User: The target is a VRR-NUC domain-containing protein from Actinomycetes: MSAWVRRNTAVESDVEKHLLAACRQAGFLCLKFTSPARSGVPDRALITKAATVFVELKRPGQTPRRQQEEMQKKMRRAGAVVANASTVAEVEALVDELVSFNENCPTLHETGLGS

The starting nanobody, numbered sequentially, is: EVQLVESGGGLVQAGDSLRLSCTASGRTGSIFNMAWFRQAPGKEREFVSVIRRLDGFTDYADSVRGRFSISADSAKNTVYLQMNSLKPEDTAVYYCAVSQSGNNPNIYYSSEYYHWGQGTQVTVSS

Predicted complex (target, then binder):
Amino acid sequence: MSAWVRRNTAVESDVEKHLLAACRQAGFLCLKFTSPARSGVPDRALITKAATVFVELKRPGQTPRRQQEEMQKKMRRAGAVVANASTVAEVEALVDELVSFNENCPTLHETGLGS
Amino acid sequence: EVQLVESGGGLVQAGDSLRLSCTASGRTGSIFNMAWFRQAPGKEREFVSVIRRLDGFTDYADSVRGRFSISADSAKNTVYLQMNSLKPEDTAVYYCAVSQSGNNPNIYYSSEYYHWGQGTQVTVSS
Repeated sequence: MSAWVRRNTAVESDVEKHLLAACRQAGFLCLKFTSPARSGVPDRALITKAATVFVELKRPGQTPRRQQEEMQKKMRRAGAVVANASTVAEVEALVDELVSFNENCPTLHETGLGS
Repeated sequence: EVQLVESGGGLVQAGDSLRLSCTASGRTGSIFNMAWFRQAPGKEREFVSVIRRLDGFTDYADSVRGRFSISADSAKNTVYLQMNSLKPEDTAVYYCAVSQSGNNPNIYYSSEYYHWGQGTQVTVSS
């Protein structure tokens, strides 16, 4: 129990560091996302060829707050893709899925031949 | 390559329920949106419902909202369409389709979908 609690605190820091590293390796832009006039926005925006994905990072076992859930619902209805991740494994799964989506996207050099 | 197989169609009476399934195989890692469209004889193919893989967003055509429900089982690469309170005007061939782009505001248009199933017939008698 005590070792688990200490790892949960370090895991939150490790989750964000892992997201940044995974995005760097994949060539994705991972920006801090803030909204001065709005609360509850996700922590990060991941910019890729196939999709822009907003990511809310949570401590392991933590559920989204009601204000965050309401904001995510508004964002999804407006067309945004919003994901939640609270573990390194969830971050890895998200980035791996985005890599797969991007591998099936035409590259600019392939589409630039006739334009 | 992605292959899509629909199932669950049939002949039912008005007021009945049906559940359609669409199972994807092949290069399923590229699937971003999975949608149902339908086409009645002599009519254009029309949007029914969509589910987005990464965040679970769902939407419905107004004609089916409140009666139809879309869901997914990502472990089985399967999407379901639960159709309740069926009406004769729901009679159509139902098609499953997938798209590979997450930055597509036009997920309601058939032209945005690149892989299609063979279709499954739903017939609702009065």

How does it sit?

Reply: All structures and binding outcomes here come from a prediction model, not from experiment. In the binder's CDR2, L54 rests against target V81, E97, L98 and F101, while R53 and D55 form salt bridges with target E97 and R76, respectively. In CDR1, F32 also meets target V81 and F101. CDR3 hydrogen-bonds to the target backbone at A50 and T52.

User: The first mutant combines N33A, L54F and N103Y. N33 has no lasting contact, L54 sits as described, and N103 touches target A51 and T52. What happens?

Reply: The trio is predicted to boost binding greatly and becomes the reference. F54 additionally reaches target V53, and Y103 lies along target K49 to T52, hydrogen-bonding to T48, A51 and T52. The larger rings probably cover more surface, though no substitution can be credited alone.

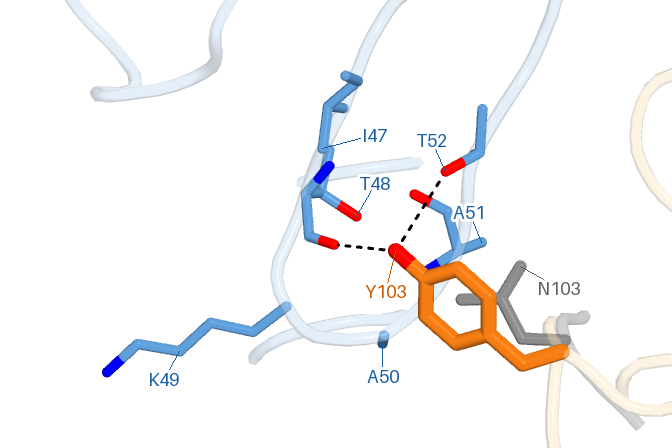
N103Y beside target I47 to T52, with the old side chain gray, the new one orange and target residues blue. Only one of the repeated predictions is pictured each time, with dashes for its possible hydrogen bonds; the description keeps to bonds found in a majority of the models.

User: What about G29L, where the glycine grazes target S100, F101 and N104?

Reply: It is a far poorer predicted binder, with no reliable placement. Leucine may crowd this spot or disfavor a loop shape that glycine allows.

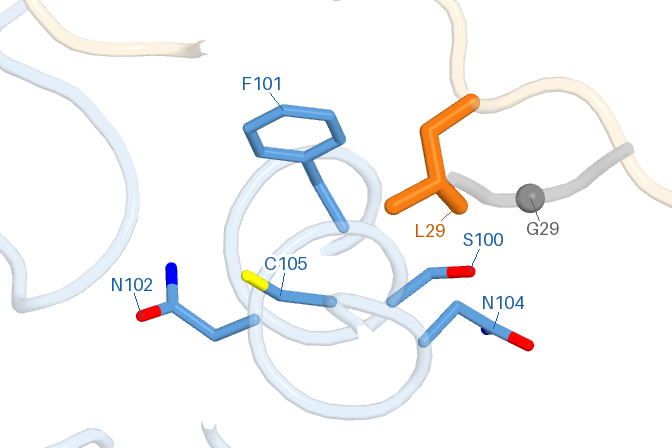
G29L overlaid on the reference pose, near target S100, F101 and N104.

User: R27 touches target N104 and H109, hydrogen-bonding to the former's backbone. How does R27V fare?

Reply: It is predicted to be strongly deleterious, and the pose becomes uncertain. Valine presumably lacks the reach and polar groups for that bond.

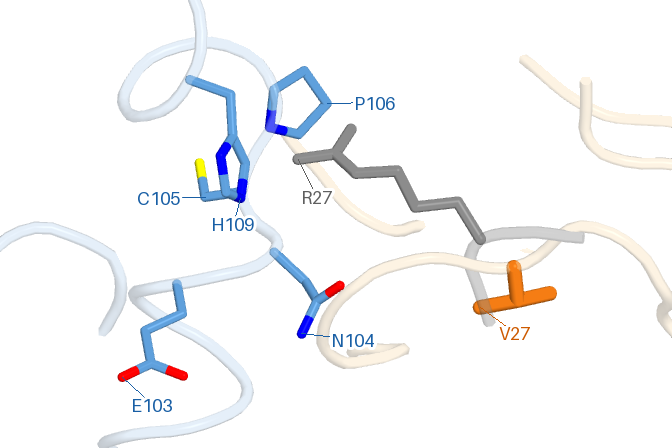
R27V overlaid on the reference pose, near target N104 and H109.

User: And F57E? The ring lies against target R76 and R77.

Reply: Binding is much less likely, by the model, which settles on no pose. Despite their charge, these arginines may prefer a flat ring against them to a carboxylate.

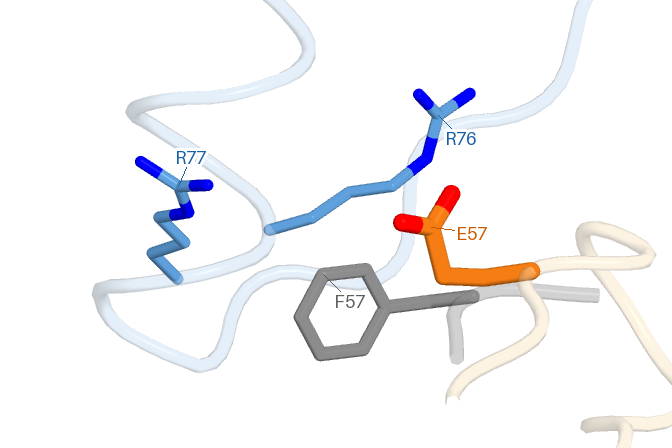
F57E beside target R76 and R77.

User: Suppose R27H, F57S and Y103H come together, at the contacts with target N104, the arginine pair and T48 to T52, respectively?

Reply: The modelled interface deteriorates. H27 keeps the bond to target N104 but loses H109, S57 only skims target R76, and H103 retains much of tyrosine's hydrogen bonding. Smaller side chains plausibly cover less surface, but their effects are not separated.

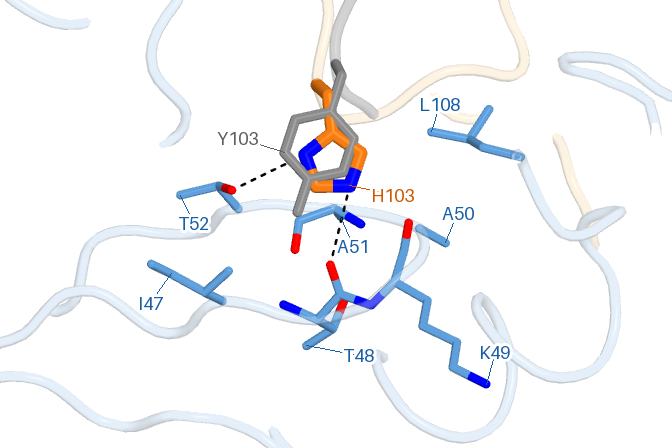
Y103H beside target T48 to T52.

User: What of G29S with F54L? The glycine is near target S100, and the ring sits among target V53, V81, L98 and F101.

Reply: The pair is predicted to diminish binding sharply, leaving no dependable pose. Lost loop freedom, reduced hydrophobic contact or both could be responsible.

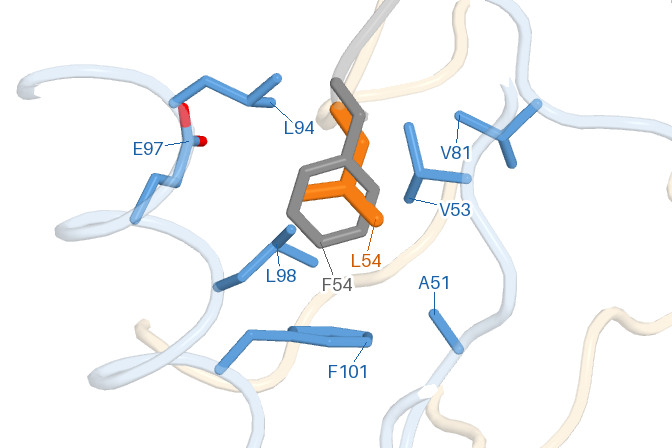
F54L among target V53, V81, L98 and F101.

User: I31 just brushes target F101. What does I31S do?

Reply: It gives a poorer predicted binder. Serine brushes the same residue, but contacts shift elsewhere: F54 loses target V81, and Y103 gains V81 while losing T48 and A50. Isoleucine may help position the loops.

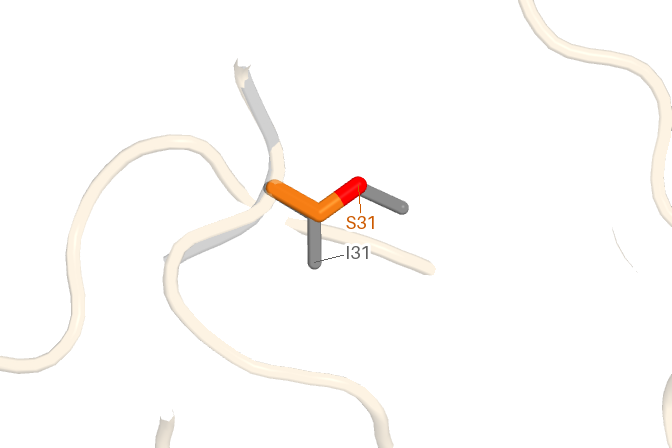
I31S, with no target residue close enough to draw.

User: How about M34T with D59E? M34 has no stable contact, and D59 hardly reaches target R77.

Reply: This mutant is more likely to bind, by the model, and becomes the reference. E59 forms a salt bridge with target R77, probably helped by its extra length, although R27 loses its bond to target N104. T34 makes no stable contact but could still contribute.

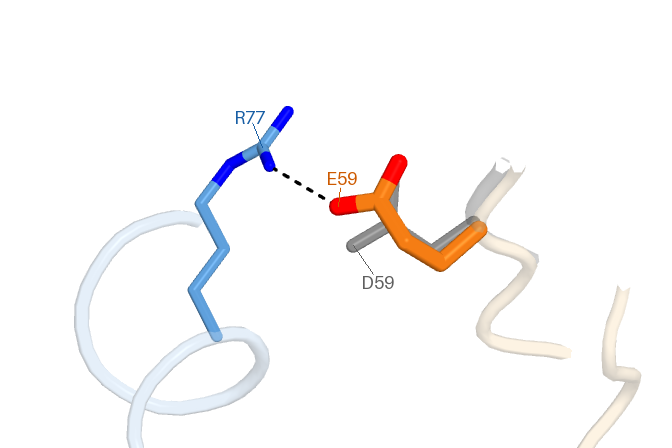
D59E beside target R77.

User: Now G29S, E59M and G102F. G29 is near target S100, E59 pairs with target R77, and G102 skims target A50, A51 and F101.

Reply: The modelled interface deteriorates severely. S29 meets target S100 and N104, and F102 meets target A51, T52 and V81. However, the salt bridge disappears, F54 loses target V53 and V81, and Y103 loses its bond to target A51. The added bulk may displace more useful contacts.

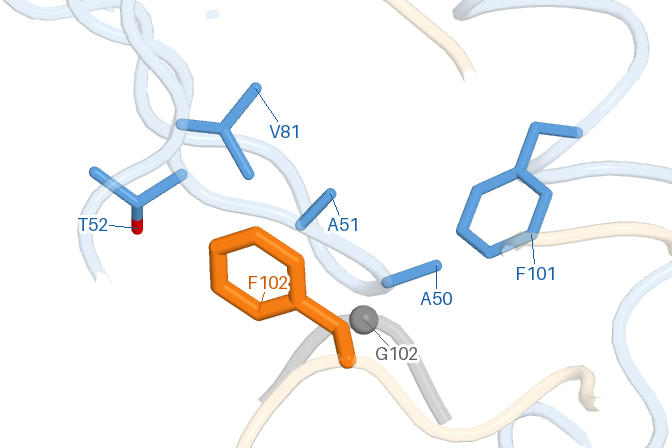
G102F beside target A51, T52 and V81.

User: What does G29L do on this reference, where glycine still grazes target S100, F101 and N104?

Reply: Again it is predicted to be strongly deleterious, without a trustworthy pose. M34T and D59E apparently do nothing to accommodate leucine.

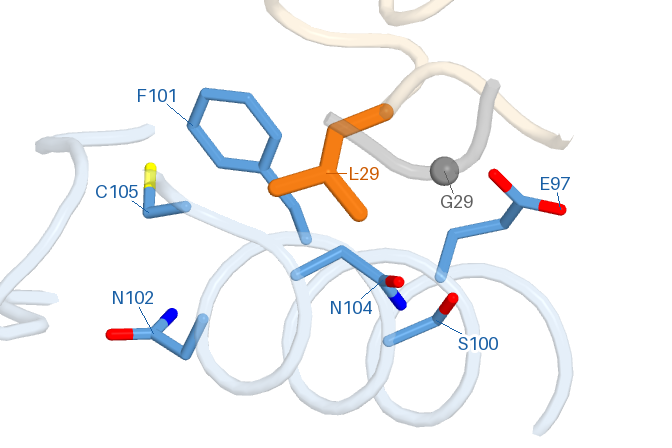
G29L overlaid on the reference pose, near target S100, F101 and N104.

User: And G29D with G102E, replacing the light contacts near target S100 and A51?

Reply: They are predicted to diminish binding. D29 hydrogen-bonds to target S100, E102 to the backbone of target T52, and R27 regains its bond. Yet Y103 loses its bonds to target T48 and A51, so the new interactions may not repay the disruption.

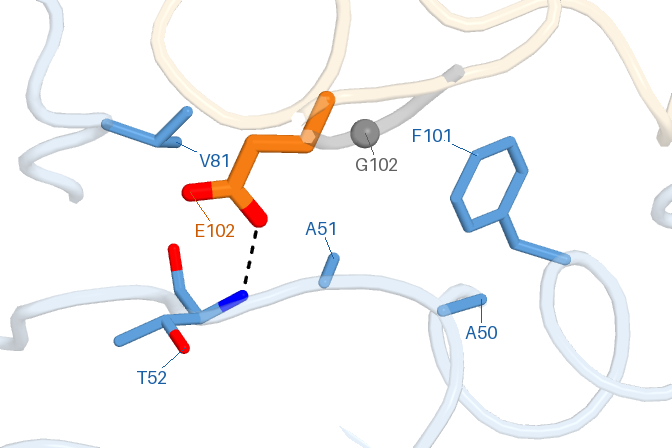
G102E beside target A51 and T52.

User: Binder S101 has no consistent target contact. What about S101N?

Reply: It is a better predicted binder and becomes the reference. N101 has no consistent contact either, but R27 recovers its bond to target N104 and F54 reaches target L94. The effect seems indirect, perhaps through CDR3 shape.

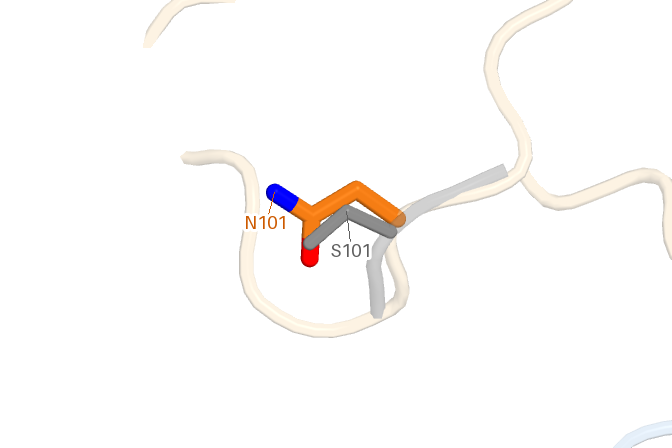
S101N, with no target residue close enough to draw.

User: Neither P105 nor Y114 regularly touches the target. How do P105V and Y114D fare together?

Reply: They are predicted to be neutral and are not carried forward. V105 meets target G79, D114 stays clear, and Y103 loses its packing against target T52, possibly an even trade.

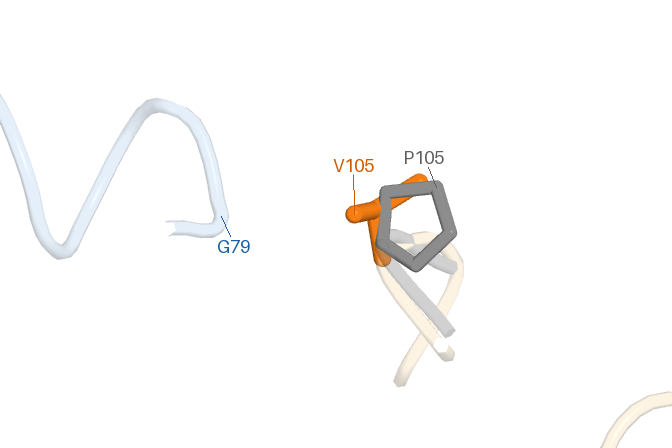
P105V beside target G79.

User: What if G29L, near target S100, accompanies N104V and P105V, at binder positions without regular contacts?

Reply: The result is a far poorer predicted binder with an uncertain pose. G29L is the likely cause, given its behavior alone.

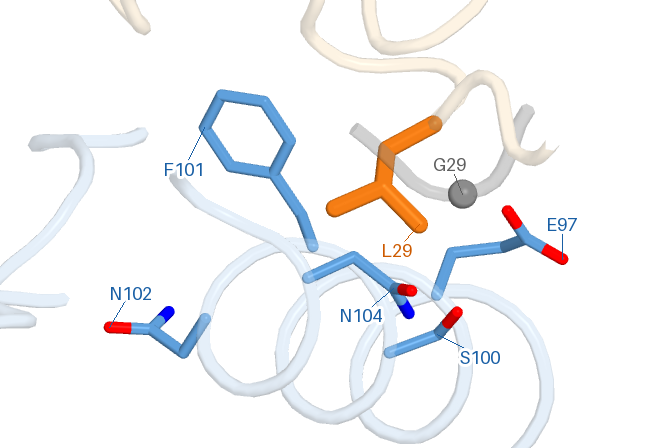
G29L overlaid on the reference pose, near target S100, F101 and N104.

User: And G29L, at that same spot, with S99T, whose serine has no lasting contact?

Reply: Binding is much less likely, by the model, and no convincing pose emerges. Leucine probably suffices to explain this, leaving the effect of S99T unknown.

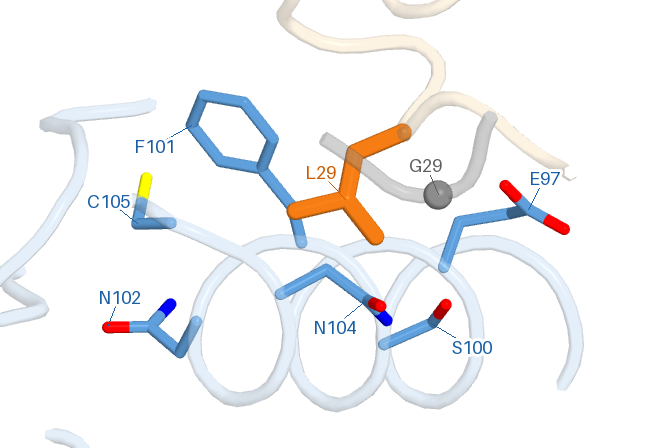
G29L overlaid on the reference pose, near target S100, F101 and N104.

User: Which design is best overall?

Reply: The one carrying N33A, M34T, L54F, D59E, S101N and N103Y. It is a far better predicted binder than the start, with a confidently modelled interface: EVQLVESGGGLVQAGDSLRLSCTASGRTGSIFATAWFRQAPGKEREFVSVIRRFDGFTEYADSVRGRFSISADSAKNTVYLQMNSLKPEDTAVYYCAVSQNGYNPNIYYSSEYYHWGQGTQVTVSS

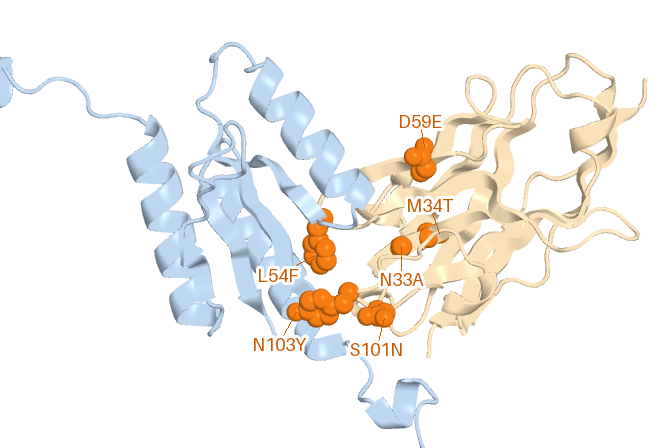
The final complex, with the target pale blue, the binder pale orange and side chains that differ from the start as orange spheres.

User: What does this target want from a binder?

Reply: The predictions favor aromatic side chains at binder positions 32 and 54, covering the hydrophobic patch around target V81 and F101, and tyrosine at 103, hydrogen-bonding to the backbone of target T48 and A51. Around these, R53 pairs with target E97, D55 and F57 engage target R76, and R52 bonds to the backbone of target A80. R27 supplies a long polar side chain that reaches target N104 and E110.

Glutamate at 59 may help, though its salt bridge is not among the final model's contacts. Away from direct packing, the predictions favor I31 and N101. They argue against valine at 27, glutamate at 57 and especially leucine at 29. Every mutant replacing G29 or G102 fares worse, even when it adds contacts, so keeping both glycines looks safest, although G102 is never changed alone.